# Mutations in a minibinder against methylated-DNA--protein-cysteine methyltransferase

The target is methylated-DNA--protein-cysteine methyltransferase from Cardiobacteriaceae.

Target sequence: MSIYTQTYTSPVGELLLGEYNYQLCLCDWHNRPKHNAFIKRLSERAQQSIINQDTLLLQHVRQQLEEYFTGKRHKFILPLRPIGTAFQQQVWQALRYIDYGKTSYYQQIAYNIERPNAIRAVANAIAANPLAIIIPCHRIIAKNGQLQGFAGGINTKEQLLNLEQQYCAS

Starting binder sequence: MKELDKDMYILVKKRKDNPDKIDTMVAKSEGELTIEYQGKNVIIAVVKPKNEKELKKEVKKLVKELKKL

In silico complex, binder last:
Amino acid sequence: MSIYTQTYTSPVGELLLGEYNYQLCLCDWHNRPKHNAFIKRLSERAQQSIINQDTLLLQHVRQQLEEYFTGKRHKFILPLRPIGTAFQQQVWQALRYIDYGKTSYYQQIAYNIERPNAIRAVANAIAANPLAIIIPCHRIIAKNGQLQGFAGGINTKEQLLNLEQQYCAS
Amino acid sequence: MKELDKDMYILVKKRKDNPDKIDTMVAKSEGELTIEYQGKNVIIAVVKPKNEKELKKEVKKLVKELKKL
Repeated sequence: MSIYTQTYTSPVGELLLGEYNYQLCLCDWHNRPKHNAFIKRLSERAQQSIINQDTLLLQHVRQQLEEYFTGKRHKFILPLRPIGTAFQQQVWQALRYIDYGKTSYYQQIAYNIERPNAIRAVANAIAANPLAIIIPCHRIIAKNGQLQGFAGGINTKEQLLNLEQQYCAS
Repeated sequence: MKELDKDMYILVKKRKDNPDKIDTMVAKSEGELTIEYQGKNVIIAVVKPKNEKELKKEVKKLVKELKKL
């Protein structure tokens, strides 16, 4: 079994999509700092090679992303396999409860996973999110409203937030 | 018969180059049970089948449903 990958060119940047065992394990910005190291780490943790090959799942992931970027989809319905530590998994699951067109902040996530003193660790887990857009780490902003770190860059984060505001209805 | 302990994601889709042929995919899921999406060319469902026999029944049911659309 291998990790199968395909590039998706979105309106706001290129994403590498990856599938392992019929589950989406990667949706990551090509311009992420140390992108190749991030991908190699995924390959090592899965103990699988990476093959550039399209699949039924990756075709459907691109379809849902197209619907998202045209405002027609607010929630993703995909079989996910975000590979990470138990703490990372907790944080990523908490991110999924932030509704389309809404934002939250790091302290709220730390509170929601019952680790209110772990804000720095929460921020690190959010930065390690392997499923950009689908696990909505772009919806986390600073408590003062400022946009802070994002693997795809602050400009891309702003574009995603603006898109969601445009389509989330009044 | 071996019991399945996980929700299962089912994707059934008409082939782009031959709509009379249906591609299917099944994966483990963390979602709740419902038909999540239904269109002319694709159905997605999350089910909690008791065993592989029931899973195959659900897949066949969705294939039949898609062919009617």

All structures here are modelled, and the effects on binding are predicted from them rather than measured.

## D23G and E30S

What happens when the binder gives up two acidic side chains?

Prediction: D23G with E30S ranks worse than the starting design, which remains the baseline. There, D23 rests against target L56 and loop residue E30 forms a salt bridge with target R96. The mutant has no reliable pose, and losing either contact could be responsible.

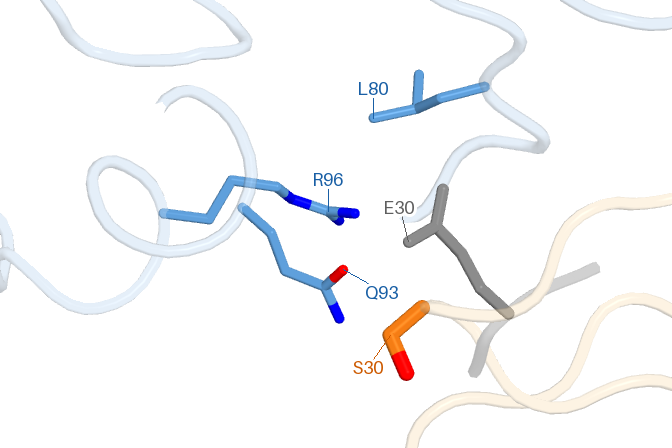
E30S, with the old side chain in gray, the new one in orange and target L80, Q93 and R96 in blue. Dashes in these pictures mark polar contacts in a single prediction; a bond that most other predictions lack is treated as absent in the text.

## V26I and A27W

How do larger side chains fare on the binder's second strand?

Prediction: V26I with A27W weakens predicted binding. Baseline A27 sits against target Y22 and P79, while V26 only grazes that tyrosine. Tryptophan may be too bulky here, though the mutant's placement is uncertain.

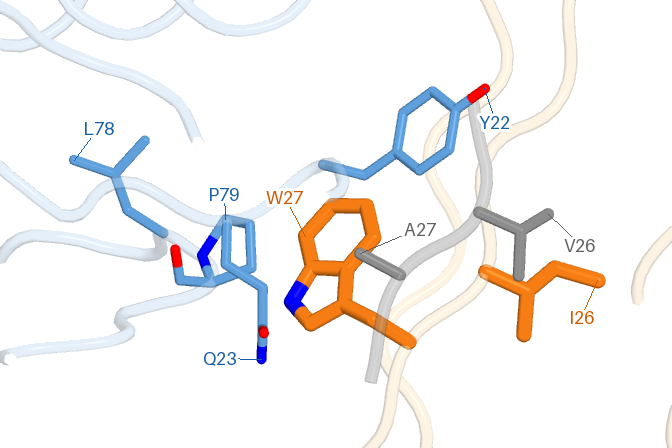
A27W and V26I beside target Y22, Q23, L78 and P79.

## L11M, D23G and K28Y

What follows from changing three contact residues across the first two strands?

Prediction: L11M, D23G and K28Y together are expected to be damaging. L11 originally meets target L56 and H60, D23 also meets L56, and K28 makes a backbone hydrogen bond to target Q23. No dependable pose emerges, perhaps because packing around target L56 is disturbed.

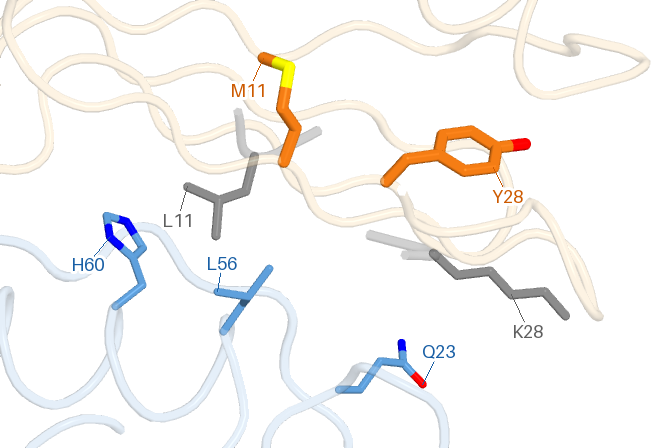
L11M and K28Y with target Q23, L56 and H60.

## Y9L, K28N and E36M

Can leucine stand in for the first-strand tyrosine, alongside two other mutations?

Prediction: Y9L, K28N and E36M rank below the baseline. Y9 lies against target I77, L78 and P79 and hydrogen-bonds to the I77 backbone, a bond leucine's side chain cannot make. K28 bonds to target Q23, while E36 has no consistent partner. The mutant's contacts are unresolved.

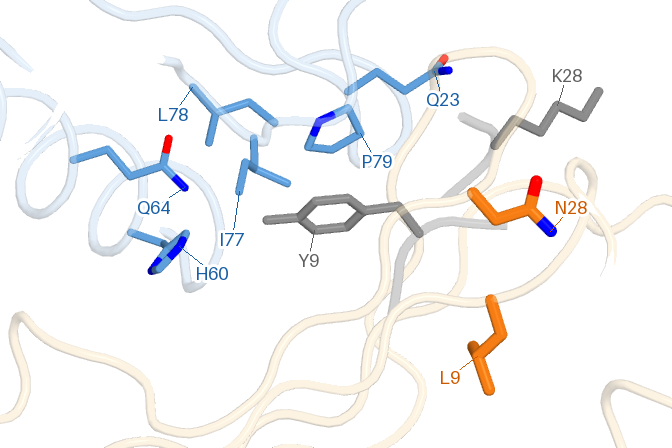
Y9L and K28N, overlaid on the baseline pose, with target Q23, I77, L78 and P79.

## L11W, E36I and Y37L

What does tryptophan at position 11 do when paired with a more aliphatic third strand?

Prediction: L11W, E36I and Y37L are computed to be deleterious. Tryptophan might crowd target L56 and H60, where L11 fits. E36 has no lasting contact to lose, and Y37 only brushes target E67 and R73. The mutant cannot be placed with confidence.

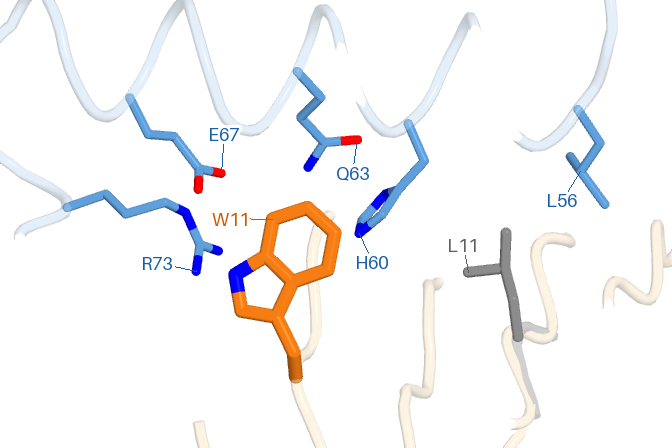
L11W, overlaid on the baseline pose, near target L56 and H60.

## Y9V and I43A

How does the binder respond to smaller side chains on its first and fourth strands?

Prediction: With Y9V and I43A, modelled binding is weaker. No clear pose results. Since I43 makes no regular target contact, the likelier cause is losing Y9's ring and hydrogen bond at target I77, although I43A could affect the binder's fold.

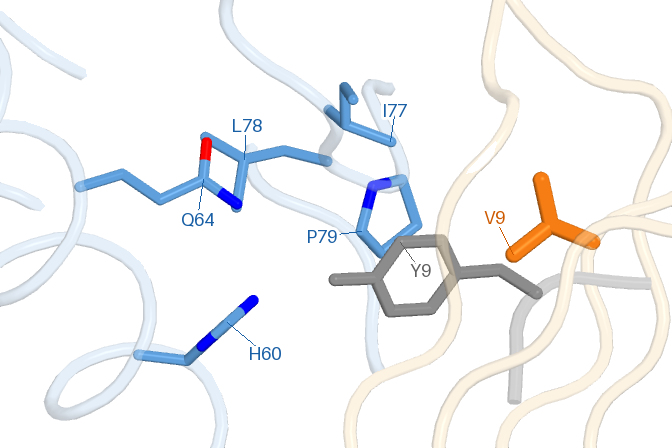
Y9V facing target I77, L78 and P79.

## Y9D and Y37S

What if two binder tyrosines become small polar residues?

Prediction: Y9D with Y37S ranks worse. Aspartate would put a charge against nonpolar target I77, L78 and P79, a plausible penalty. Y37 has only glancing contacts to give up, and the new arrangement is uncertain.

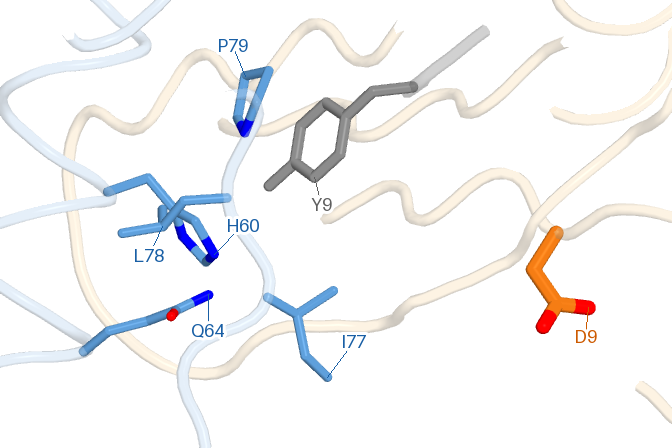
Y9D, superimposed on the baseline pose, with target I77, L78 and P79.

## V26T, A27M and Y37H

Does a flexible methionine suit position 27, with threonine at 26 and histidine at 37?

Prediction: V26T, A27M and Y37H give weaker predicted binding. V26 and Y37 are peripheral, whereas A27 nestles against target Y22 and P79. Methionine, like tryptophan, may need too much room, but there is no trustworthy pose to confirm this.

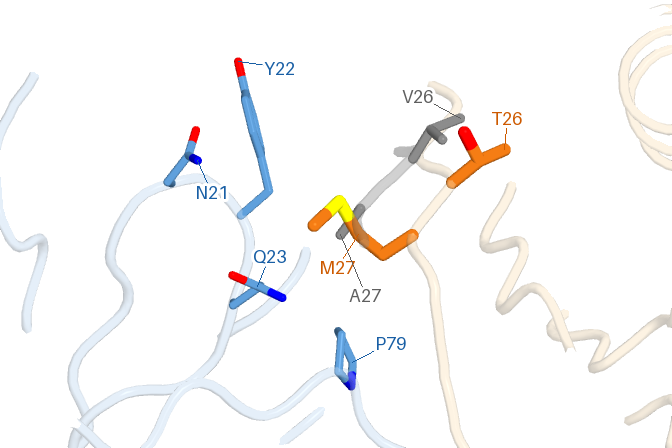
A27M and V26T near target Y22, Q23 and P79.

## T24I and Y37D

What comes of mutating two residues at the margins of the interface?

Prediction: T24I with Y37D is expected to be deleterious. T24 only skims target L56, as Y37 does target E67 and R73. The mutant finds no convincing pose, and these faint contacts do not explain why.

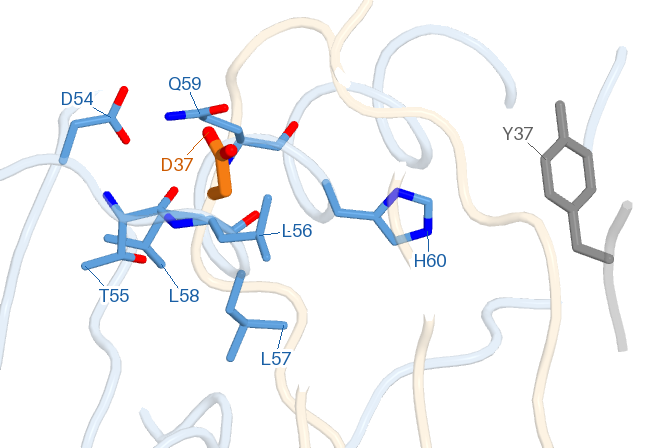
The Y37D mutant, laid over the baseline pose, with target residues D54 through H60.

## Y9V and L11I

How do two beta-branched residues perform on the first strand?

Prediction: Y9V with L11I ranks lower. Both new residues generally suit strands, but valine lacks Y9's reach toward target I77, L78 and P79, and isoleucine may fit target L56 and H60 differently from L11. Where the mutant sits is unclear.

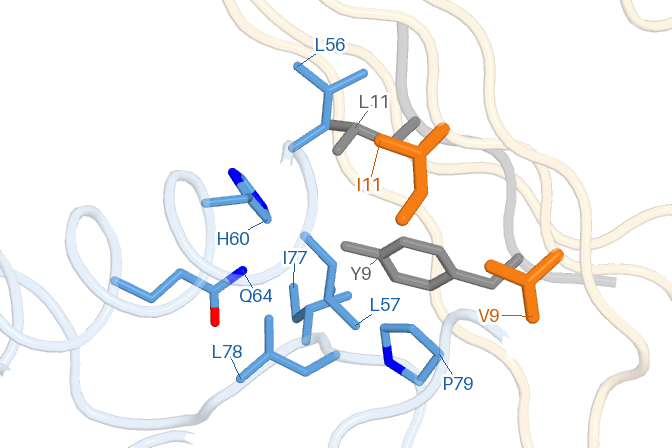
Y9V and L11I with target L56, H60, I77, L78 and P79.

## E36D and Y37F

Do two conservative third-strand mutations make a difference?

Prediction: E36D with Y37F is computed to be damaging, so the starting design is still the baseline. E36 has no stable partner and Y37 hardly reaches target E67 and R73. With the mutant's pose unsettled, the contacts offer no explanation.

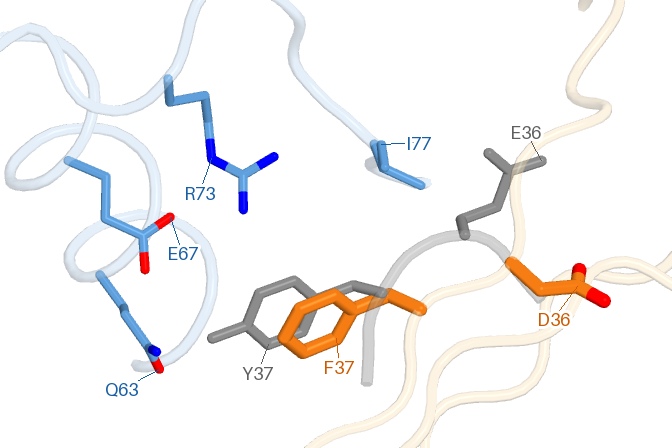
Y37F and E36D near target Q63, E67, R73 and I77.

## D20E and I44A

What results from lengthening a loop acid and trimming a fourth-strand isoleucine?

Prediction: D20E with I44A makes predicted binding far stronger, and both mutations enter the baseline. Position 20 has no steady contact before or after. I44 presses on target H60, whereas A44 scarcely touches it, and the pose shifts. Binder Y9 gains a hydrogen bond to target H60, K13 gains one to target Q59, and S29 settles against target P79. Removing bulk may let the binder seat better, though neither mutation is tested alone.

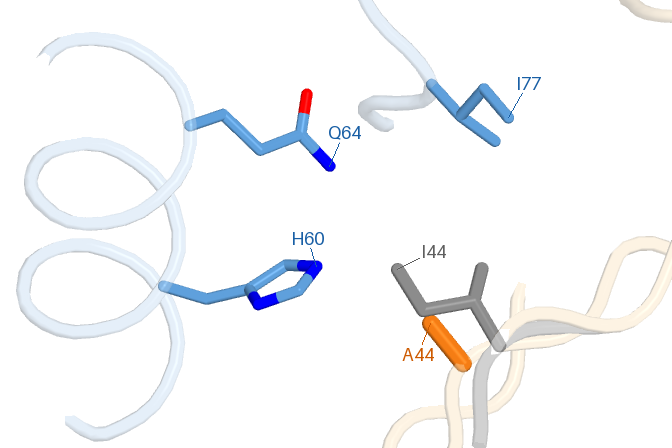
I44A with target H60, Q64 and I77.

## Y9S and Q38R

In this new baseline, what do serine at 9 and arginine at 38 do?

Prediction: Y9S with Q38R ranks far worse. Baseline Y9 and Q38 both hydrogen-bond to target H60, and Y9 retains its contacts with target I77, L78 and P79. Serine keeps a hydroxyl but is probably too short to span these partners. The mutant has no well-defined pose.

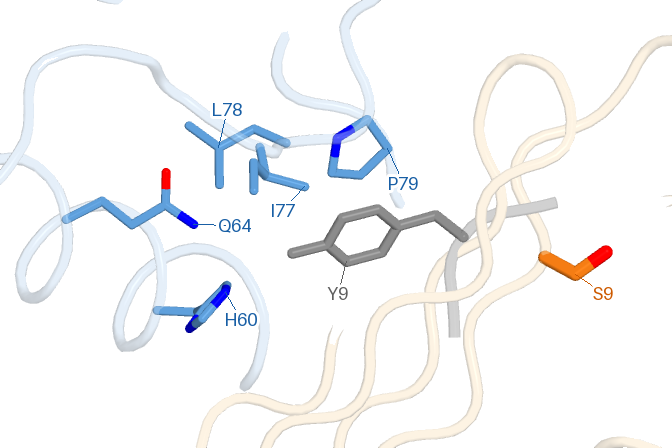
Y9S, overlaid on the baseline pose, with target H60, I77, L78 and P79.

## E36R and V42L

How does a charge reversal combine with a larger fourth-strand residue?

Prediction: For E36R with V42L, computed binding is far weaker. In the current baseline, E36 forms a salt bridge with target R73 and lies against target I77. Arginine loses the bridge, barely reaches I77 and may be repelled by R73.

L42 packs against target H60, which V42 only grazes. Binder I35 gains contact with target I77, and Y37 meets target H60 and hydrogen-bonds to Q63, while binder S29 and T34 lose target P79 and I77, respectively. The added contacts apparently do not offset the losses.

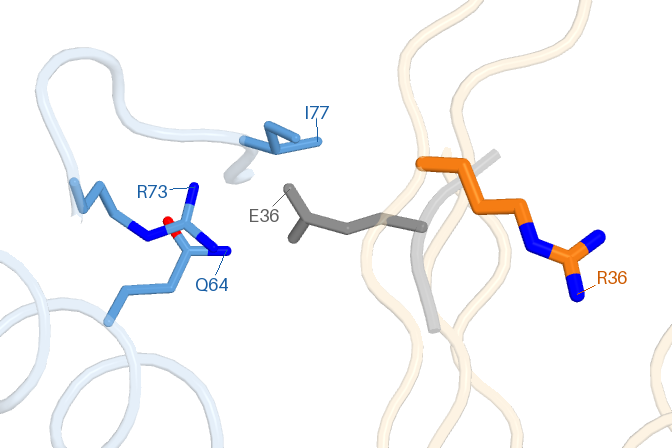
E36R with target Q64, R73 and I77.

## D7Y and K40N

What is the effect of replacing two charged loop residues?

Prediction: D7Y with K40N is expected to be beneficial, and the pair is carried forward. Neither position holds a target contact before or after, and binder S29 loses its packing against target P79. The contacts leave this gain unexplained.

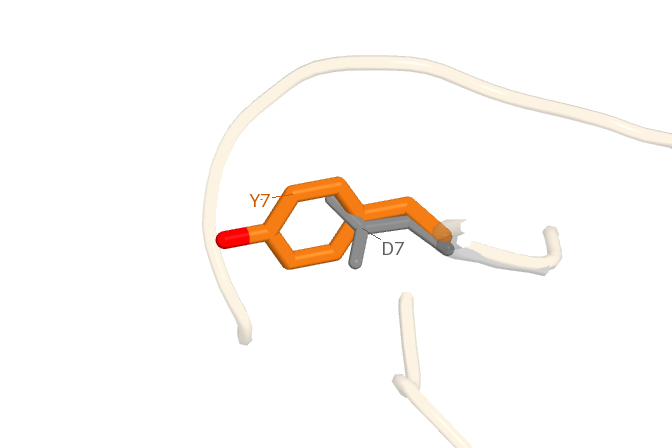
D7Y, with no target residue close enough to be drawn.

## Y9M, K13A and Q38R

Can methionine serve at position 9, together with alanine at 13 and arginine at 38?

Prediction: Y9M, K13A and Q38R rank far below the baseline. Methionine cannot reproduce Y9's hydrogen bonds to target H60 and I77, and alanine removes the side chain that lies along target L56 and bonds to Q59. Q38 now makes only light contacts, so the first two losses seem likelier causes, though the mutant's pose is uncertain.

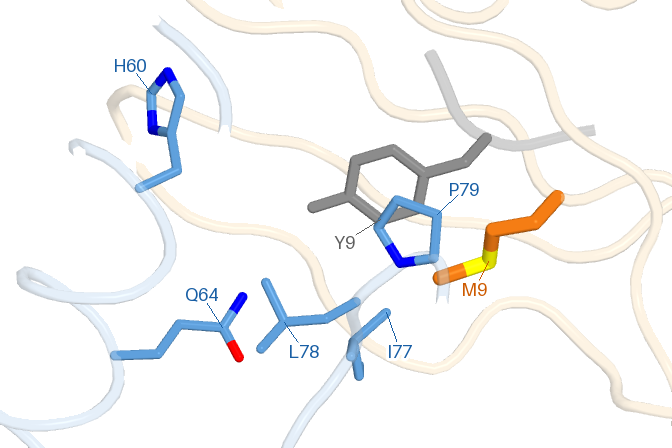
Y9M beside target H60, I77, L78 and P79.

## T24S and L33E

What happens when a strand threonine shrinks and a loop leucine becomes acidic?

Prediction: T24S with L33E is modelled as highly damaging. T24 merely brushes target L56, L33 has no persistent target contact, and no reliable pose emerges. The contacts do not account for this, though glutamate might disrupt the binder's own packing.

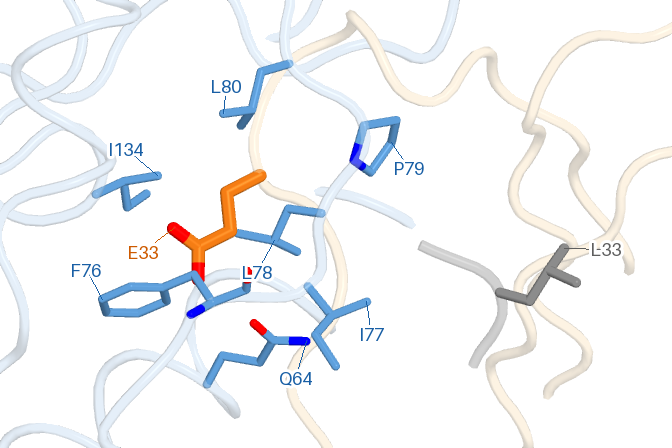
L33E, superimposed on the baseline pose, with target F76, I77, L78 and P79.

## L11A and E36D

How does the binder fare with two contact side chains shortened?

Prediction: L11A with E36D leaves predicted binding much weaker. Alanine probably cannot cover target L56 and H60 as L11 does, and aspartate may fall short of E36's salt bridge to target R73. The mutant's own contacts cannot be established.

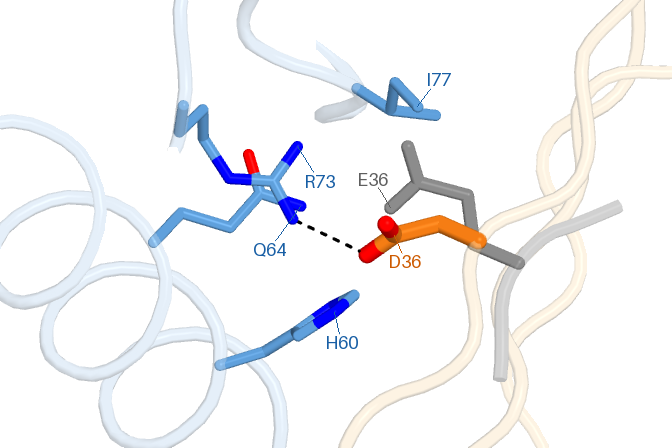
E36D with target H60, Q64, R73 and I77.

## K6G, M8F and A27G

What do two glycines and a first-strand phenylalanine bring?

Prediction: K6G, M8F and A27G are computed to be advantageous, and all three join the baseline. Positions 6 and 8 lack consistent target contacts in either form. A27 packs against target Y22 and P79, whereas G27 only grazes Y22. Binder Y9 gains packing against target H60, and T34 loses target I77. Less bulk at 27 may let the binder settle differently, but its share of the gain is not isolated.

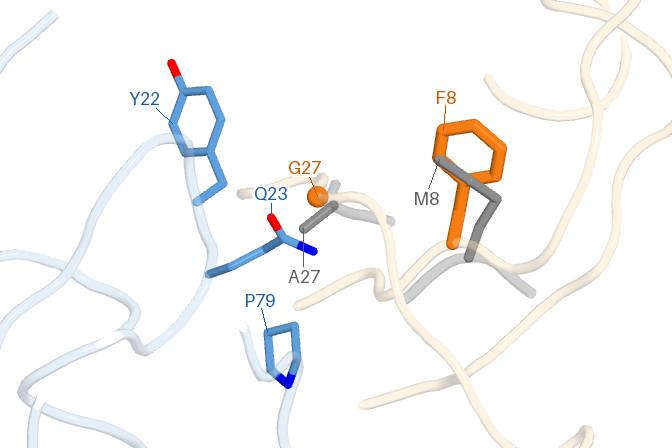
A27G and M8F with target Y22, Q23 and P79.

## K6G, D7Y, M8F, D20E, A27G, K40N and I44A together

The best design carries these seven mutations, ranks far better than the start and has a confidently modelled interface.

Final binder sequence: MKELDGYFYILVKKRKDNPEKIDTMVGKSEGELTIEYQGNNVIAAVVKPKNEKELKKEVKKLVKELKKL

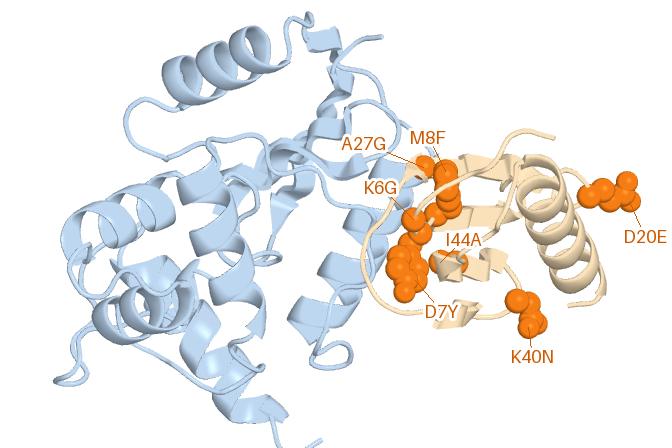
The whole final complex, with the target in pale blue, the binder in pale orange and side chains that differ from the start as orange spheres.

## What this target wants from a binder

The predictions favor tyrosine at binder position 9, where it packs against target H60, I77, L78 and P79 and hydrogen-bonds to H60 and the I77 backbone. Medium-sized hydrophobic residues extend the interface, with L11 against target L56 and H60, and M25 against target Y22 and L57.

Around these, binder K13 and D23 rest on target L56, K13 bonds to target Q59, and K28 makes a backbone hydrogen bond to target Q23. Glutamates at binder positions 30 and 36 pair with target R96 and R73, respectively.

The predictions also favor small side chains at binder positions 27 and 44. They disfavor replacing Y9 or L11, adding bulk at 27, and shortening E36 or reversing its charge. Every mutant combines mutations, so each of these single-position preferences is an inference.